Engineer: The target is an ABM domain-containing protein from Pseudomonadota: MIYVVATTKVKPEHRAAYVAGAKDCIAETRKEKGCVAYDLHGSVSDPDTFVFVERWESHDDLAAHRLTPHLKAWRALSGPFKASPTNIEVIIGGEVQKLTS

The starting design is an 87-residue minibinder: SRRRLNRANGRYFRFAFKADDLVDELGLDDDPEARRAQAILIQIARQLARIERLLRRGRDPRRQRRRVRRLLARIARAVARLERRRQ

Predicted complex (target, then binder):
């Protein structure tokens, strides 16, 4: 299991376009082999900060995702909206305990 | 051996994301050199997945680790060549 947490601060004037533009990438990515979870979340404490939280079954699946047309289109669309480079954290090889509360 | 796998994973992702950034910045989606870099990255990802499976089964992935080391050297050079084109 691979977790990806990608945090992006967007330009305030482009916030709505960033959110709207992500929807196609989210929908198409969820159809991909090995995509366990993929969604965009907004920070309640900073309205200009957005976080992709992703779960992938394997390196192969994530590697294939990087080459998809919908991800390439998303990078091209969203690049101008970013206020700063995206911060990316990748968590690999840890045991995941699935709990509810 | 898990430490070796973790270091290889870290290097793989650094090169993969750097390559993606360069391709976007320089408009290299159809560039042969960029495509070769992505092909190397795919091979590394496949070998890392294989190493993970072998370690989970208690097997020694020595051959796969050696191949990953060689592929990581290749992607480092390929990414450096792409980066020099940023002029």
């Amino acid at each position: 299991m691979i977790y990806v947490v990608a945090t992006t601060k967007v330009k305030p004037e482009h916030r709505a376009a960033y959110v709207a533009g992500a929807k196609d990438c989210i929908a198409e990515t969820r159809k991909e082999k090995g995509c366990v979870a993929y969604d965009l979340h907004g920070s309640v404490s900073d309205p200009d900060t957005f976080v992709f939280v992703e779960r992938w079954e394997s390196h192969d699946d994530l590697a294939a995702h990087r080459l998809t047309p919908h991800l390439k289109a998303w990078r091209a669309l969203s690049g101008p909206f970013k206020a700063s480079p995206t911060n990316i954290e990748v968590i690999i090889g840890g045991e995941v305990q699935k709990l509810t509360s | 051996s898990r430490r070796r796998l973790n270091r290889a994973n870290g290097r793989y992702f650094r090169f993969a994301f750097k390559a993606d950034d360069l391709v976007d910045e320089l408009g290299l989606d159809d560039d042969p050199e960029a495509r070769r870099a992505q092909a190397i990255l795919i091979q590394i990802a496949r070998q890392l997945a294989r190493i993970e499976r072998l370690l989970r089964r208690g097997r020694d992935p020595r051959r796969q680790r050696r191949r990953v080391r060689r592929l990581l050297a290749r992607i480092a050079r390929a990414v450096a060549r792409l980066e020099r084109r940023r002029q």

How does it sit?

Analyst: Every structure and binding effect here is computed, not measured in a laboratory. On binder helix 1, Asn9 hydrogen-bonds to target His59, while Phe13 and Phe17 cover a hydrophobic patch that includes the target's Leu62, Ile88, Val90 and Ile92. Binder Asp20 and Asp24 form salt bridges with target Arg66 and Arg75, respectively. On helix 2, binder Gln38 hydrogen-bonds to target Arg66 and, with binder Ile42, rests against target Leu67. This is the first working design, and mutations carry forward only when they improve the prediction.

Engineer: Consider mutating the binder's phenylalanine 13 to leucine and phenylalanine 17 to methionine. Does that raise, lower, or preserve binding?

Analyst: It lowers predicted binding. Phe13 reaches target His59, Leu62, Val90 and Ile92, whereas Leu13 keeps only Val90. Met17 holds target Ile88 but loses Val90. Thinner coverage of the patch is a plausible cause, though neither mutation can be singled out.

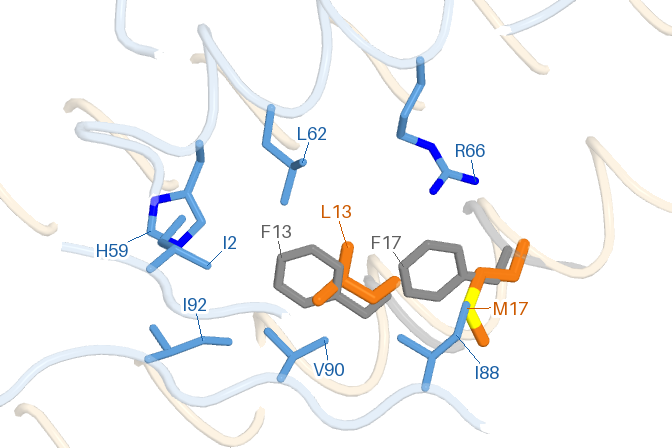
Phenylalanine 13 to leucine and phenylalanine 17 to methionine, with old side chains gray, new ones orange, and target residues including His59, Ile88 and Val90 blue. These views use one predicted model apiece and draw its polar contacts as dashes; the text follows the consensus of the predictions, so the two can differ.

Engineer: With glutamine 38 to leucine and arginine 46 to tyrosine, does it bind more tightly or more loosely?

Analyst: Far more loosely, by prediction. Before, Gln38 hydrogen-bonds to target Arg66, and Arg46 has a backbone hydrogen bond with target Asp60. The variant cannot be placed reliably, so there are no new contacts to explain the drop.

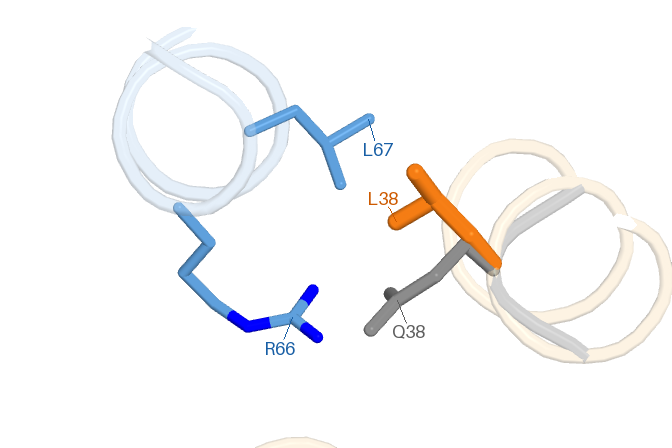
Glutamine 38 to leucine, overlaid on the earlier design's pose beside target Arg66 and Leu67.

Engineer: Determine whether binding rises after asparagine 9 to methionine and phenylalanine 13 to methionine.

Analyst: No, it is predicted to fall. Met9 lies against target His59 and Ile92 without Asn9's hydrogen bond, while Met13 loses both of those partners. Binder Phe17, Ala45 and Arg46 also lose contacts, suggesting a wider loosening.

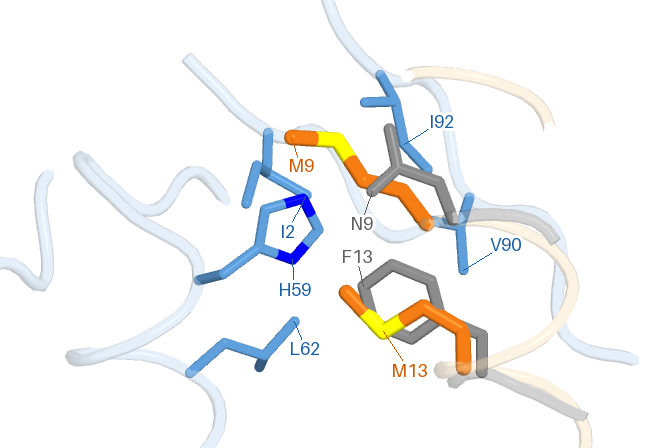
Asparagine 9 to methionine and phenylalanine 13 to methionine, near target His59, Leu62, Val90 and Ile92.

Engineer: Consider asparagine 6 to tyrosine and phenylalanine 17 to tyrosine. What does that do to binding?

Analyst: It raises predicted binding, and both mutations enter the working design. The contacts don't explain why. Position 6 has no stable partner before or after, Tyr17 keeps target Ile88 but loses Val90, and binder Gln38 loses its hydrogen bond.

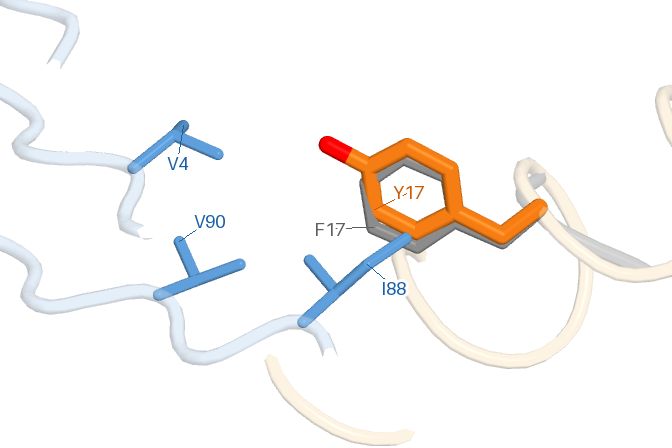
Phenylalanine 17 to tyrosine, with target Val4, Ile88 and Val90.

Engineer: Is binding tighter or looser with tyrosine 17 to methionine and aspartate 20 to lysine?

Analyst: Much looser in the prediction, with no dependable placement. In the working design, Tyr17 touches target Ile88 and Asp20 pairs with both target Arg66 and Arg75. Lysine would bring a positive charge toward those arginines, so repulsion is plausible, although Met17 may contribute.

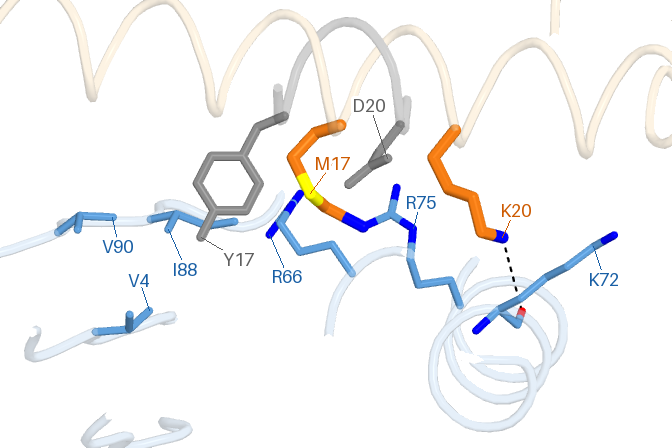
Tyrosine 17 to methionine and aspartate 20 to lysine, with target Arg66, Arg75 and Ile88.

Engineer: Does binding rise after asparagine 9 to methionine alone?

Analyst: Yes, computed binding rises, and Met9 is kept. It trades the hydrogen bond to target His59 for packing against that ring, and still touches target Ile92. Binder Tyr6 now settles on target Ile92 and Gly93, and binder Tyr12 on His59, apparently outweighing contacts lost at binder Ala16, Gln38 and Ala45. This points to Met13 as the problem in round three, though the background differs.

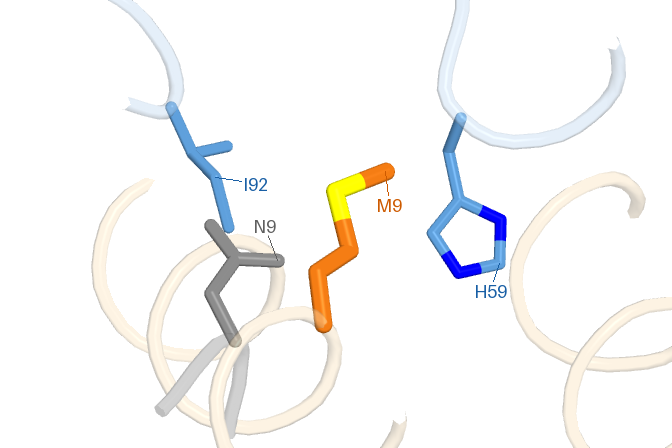
Asparagine 9 to methionine, beside target His59 and Ile92.

Engineer: Consider methionine 9 to histidine and tyrosine 12 to alanine. Is binding raised, lowered, or preserved?

Analyst: Lowered, as modelled. His9 keeps methionine's partners and adds a hydrogen bond to target His59. But Tyr12 lies against target His59 and Ala63 and hydrogen-bonds to Arg66, whereas Ala12 only grazes His59. Losing that ring may cost more than the new bond returns.

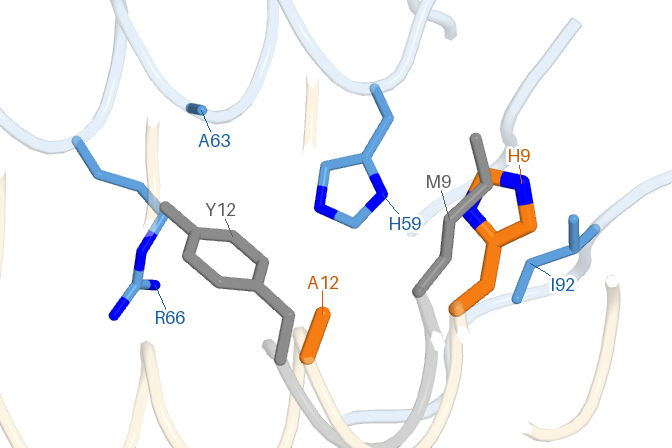
Methionine 9 to histidine and tyrosine 12 to alanine, with target His59, Ala63, Arg66 and Ile92.

Engineer: Would glycine 10 to phenylalanine with glutamine 38 to tryptophan bind more tightly or more loosely?

Analyst: Far more loosely, the prediction says. Phe10 reaches target Val90 and Ile92, where glycine hardly makes contact. Trp38 leans on target Arg66 and Leu67, replacing the hydrogen bond to Arg66 that Gln38 shows again in the working design. Binder Tyr12 loses its bond to that arginine too. Added bulk may be a poor substitute for polar partners.

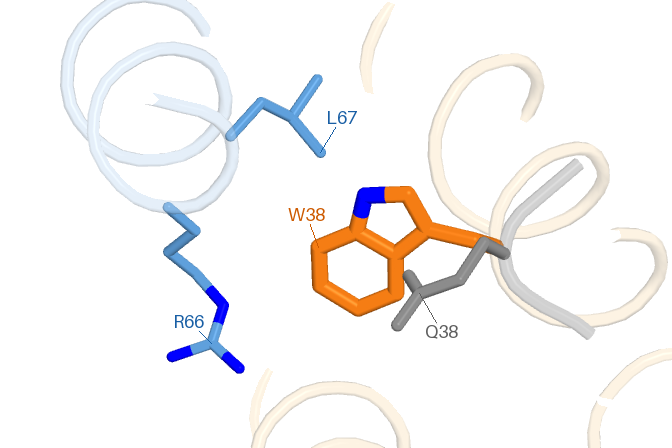
Glutamine 38 to tryptophan, beside target Arg66 and Leu67.

Engineer: Determine whether binding rises after phenylalanine 13 to glutamate and glutamine 38 to glutamate.

Analyst: Yes, it is predicted to rise, and both join the working design. Glu13 gives up much of the ring's packing but still touches target Val90 and hydrogen-bonds to His59. Glu38 turns a hydrogen bond with target Arg66 into a salt bridge. Carboxylates plausibly suit the nearby histidine and arginine, offering bonds that leucine or methionine at 13 cannot, but the credit belongs to the pair.

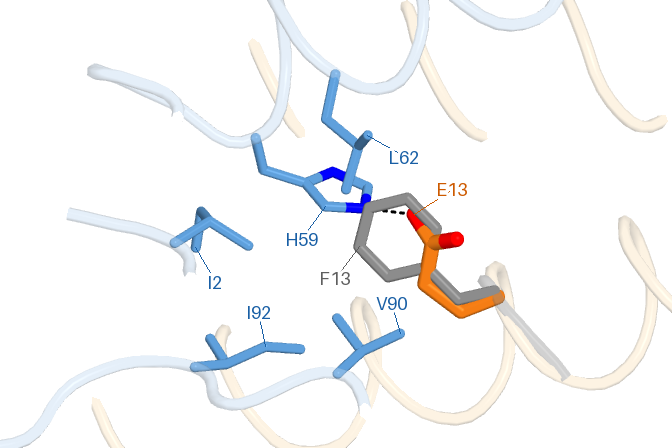
Phenylalanine 13 to glutamate, among target His59, Leu62, Val90 and Ile92.

Engineer: Consider tyrosine 17 to leucine and leucine 41 to glutamate. How does binding respond?

Analyst: Predicted binding drops. Leu17 still meets target Ile88, while Glu41 loses leucine's faint touch on target Arg66. The salt bridges shift: binder Glu13 replaces Glu38 at Arg66, and binder Asp21 replaces Asp20 at target Arg75. Either the smaller side chain at 17 or the extra charge could be responsible.

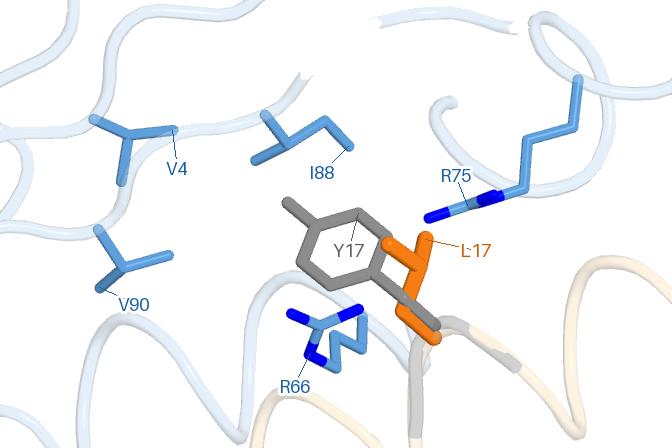
Tyrosine 17 to leucine, with target Arg66, Arg75, Ile88 and Val90.

Engineer: With methionine 9 to glutamine and alanine 78 to leucine, is binding tighter or looser?

Analyst: Neither; it is expected to bind about as well, so the working design stays. Gln9 touches target His59 and Ile92 as methionine does, suggesting that a flexible chain of similar length suffices. Position 78, on helix 3, has no lasting target contact either way.

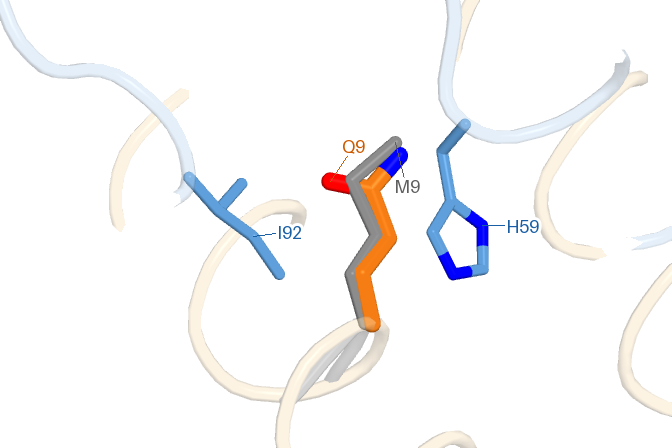
Methionine 9 to glutamine, beside target His59 and Ile92.

Engineer: Does binding rise after tyrosine 6 to asparagine and glutamate 38 to glycine?

Analyst: No, computed binding falls sharply. Asn6 keeps target Ile92 but loses Gly93, and Gly38 forfeits the salt bridge to target Arg66. Glycine also tends to destabilize helices, so several effects may add up.

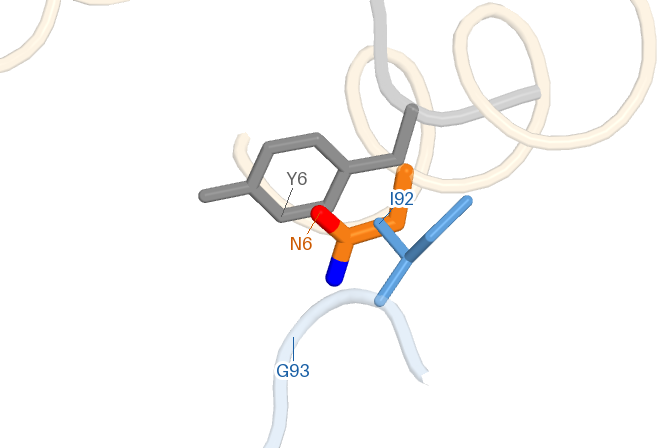
Tyrosine 6 to asparagine, near target Ile92 and Gly93.

Engineer: Consider alanine 16 to serine and leucine 48 to glutamate. Do they raise, lower, or preserve binding?

Analyst: They lower predicted binding greatly. Ser16 hydrogen-bonds to target Arg66, where alanine simply rests, and Glu48 bonds to target His59, which leucine only brushes. Binder Tyr17 also engages Arg66, while binder Glu38 loses its salt bridge. Polar groups must shed water to pair up, and these new bonds may not repay that cost.

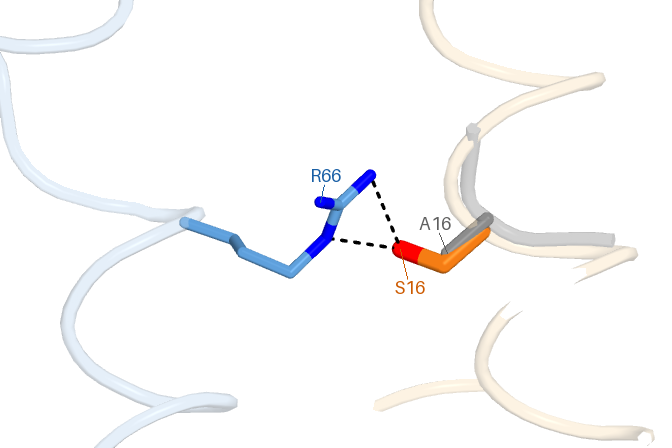
Alanine 16 to serine, beside target Arg66.

Engineer: Does glutamate 38 to glutamine with valine 79 to arginine bind more tightly or more loosely than the working design?

Analyst: Far more loosely, as modelled. Gln38 touches target Leu67 instead of bridging to Arg66, and binder Asp20 lets go of target Arg75, although binder Tyr12 and Glu13 pick up Arg66. Position 79 has no steady target contact, but arginine there might disturb the binder's fold, so the lost charge cannot take all the blame.

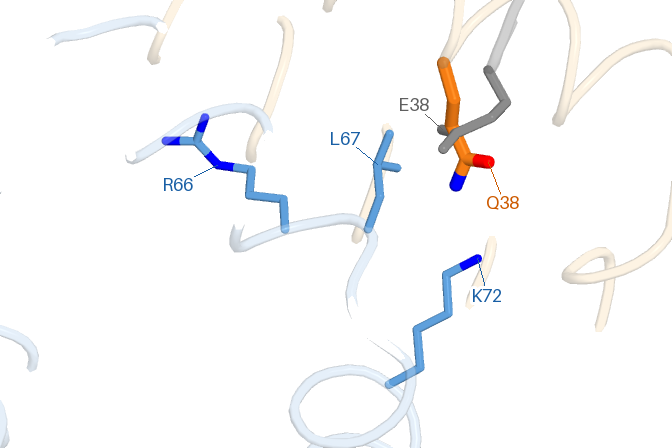
Glutamate 38 to glutamine, with target Arg66, Leu67 and Lys72.

Engineer: Determine whether binding rises after methionine 9 to tyrosine.

Analyst: No, it falls steeply in the prediction. Tyr9 keeps target His59 but loses Ile92. Binder Tyr12 also comes off His59, and binder Ala49 off target Asp60. The rigid ring probably fits badly where a flexible chain can meet both neighbours.

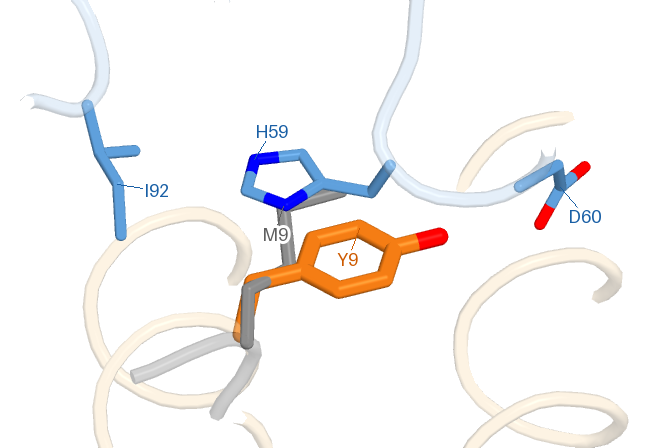
Methionine 9 to tyrosine, near target His59, Asp60 and Ile92.

Engineer: Consider aspartate 20 to tyrosine. What happens to binding?

Analyst: It is predicted to weaken greatly. Tyr20 lies against target Arg66 and Arg75 but cannot replace aspartate's salt bridges to them. Binder Ala16 and Glu38 also lose Arg66, as binder Glu13 and Tyr17 gain it. This single mutation suggests that position 20 needs negative charge as well as contact.

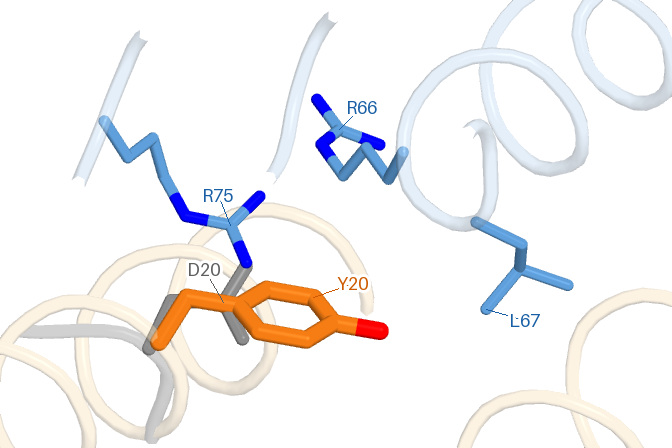
Aspartate 20 to tyrosine, with target Arg66, Leu67 and Arg75.

Engineer: Is binding tighter or looser with alanine 16 to glutamate?

Analyst: Much looser, by prediction. Glu16 touches target Arg66, as alanine does, without forming a salt bridge. Binder Asp20 and Glu38 both lose their bridges to that arginine, with Glu38 turning to target Lys72 and binder Glu13 taking up Arg66. The longer side chain seems to disrupt the existing pairing.

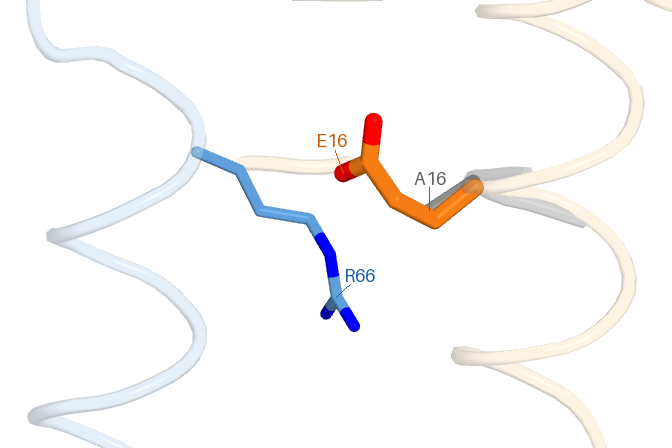
Alanine 16 to glutamate, beside target Arg66.

Engineer: Does binding rise after leucine 41 to tyrosine?

Analyst: No, predicted binding stays about flat, and Leu41 remains. Tyr41 makes fuller contact with target Arg66, which binder Tyr17 also meets. Binder Glu38 again switches to target Lys72 while binder Glu13 pairs with Arg66. That swap appears tolerable here, hinting that Asp20's lost bridge matters more in the previous round.

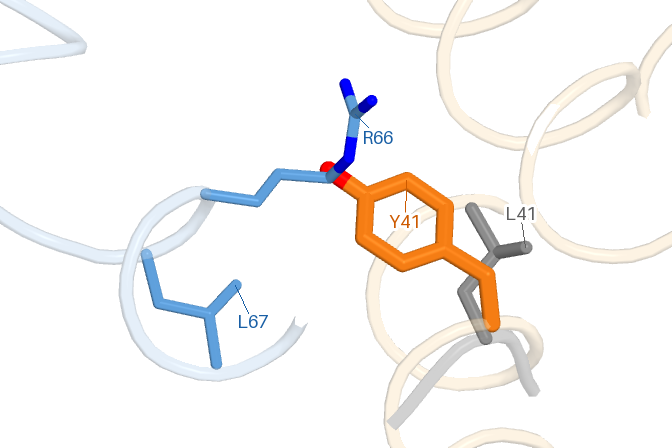
Leucine 41 to tyrosine, near target Arg66 and Leu67.

Engineer: Which design comes out best overall?

Analyst: The working design from round nine: SRRRLYRAMGRYERFAYKADDLVDELGLDDDPEARRAEAILIQIARQLARIERLLRRGRDPRRQRRRVRRLLARIARAVARLERRRQ

It carries Tyr6, Met9, Glu13, Tyr17 and Glu38. It is predicted to bind far better than the start, with a confidently modelled interface.

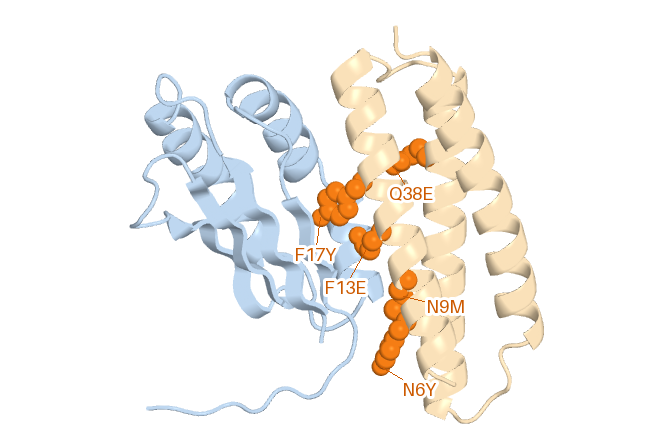
The whole final complex, with the target pale blue, the binder pale orange, and side chains that differ from the start as orange spheres.

Engineer: What does this target want from a binder?

Analyst: The predictions favor well-placed acids facing its arginines: binder Asp20 between target Arg66 and Arg75, binder Asp24 at Arg75, and binder Glu38 at Arg66, with a small alanine at 16 leaving room. Of those acids, Asp20 has the clearest support, while Asp24 is never varied.

Around target His59 and Ile92, they favor a flexible chain at binder position 9, methionine or perhaps glutamine, with binder Glu13 hydrogen-bonding to the histidine. Binder tyrosines supply further packing: Tyr6 on target Ile92 and Gly93, Tyr12 on target His59 and Ala63, and Tyr17 on target Ile88. The evidence for these tyrosines and both glutamates comes from paired mutations.

They disfavor tyrosine at 9, glutamate at 16 and losing the acid at 20, and probably also hydrophobic residues or glycine at 38. Extra bulk, acids or hydrogen bonds bring no automatic predicted gain, especially when they unsettle the pairing around target Arg66.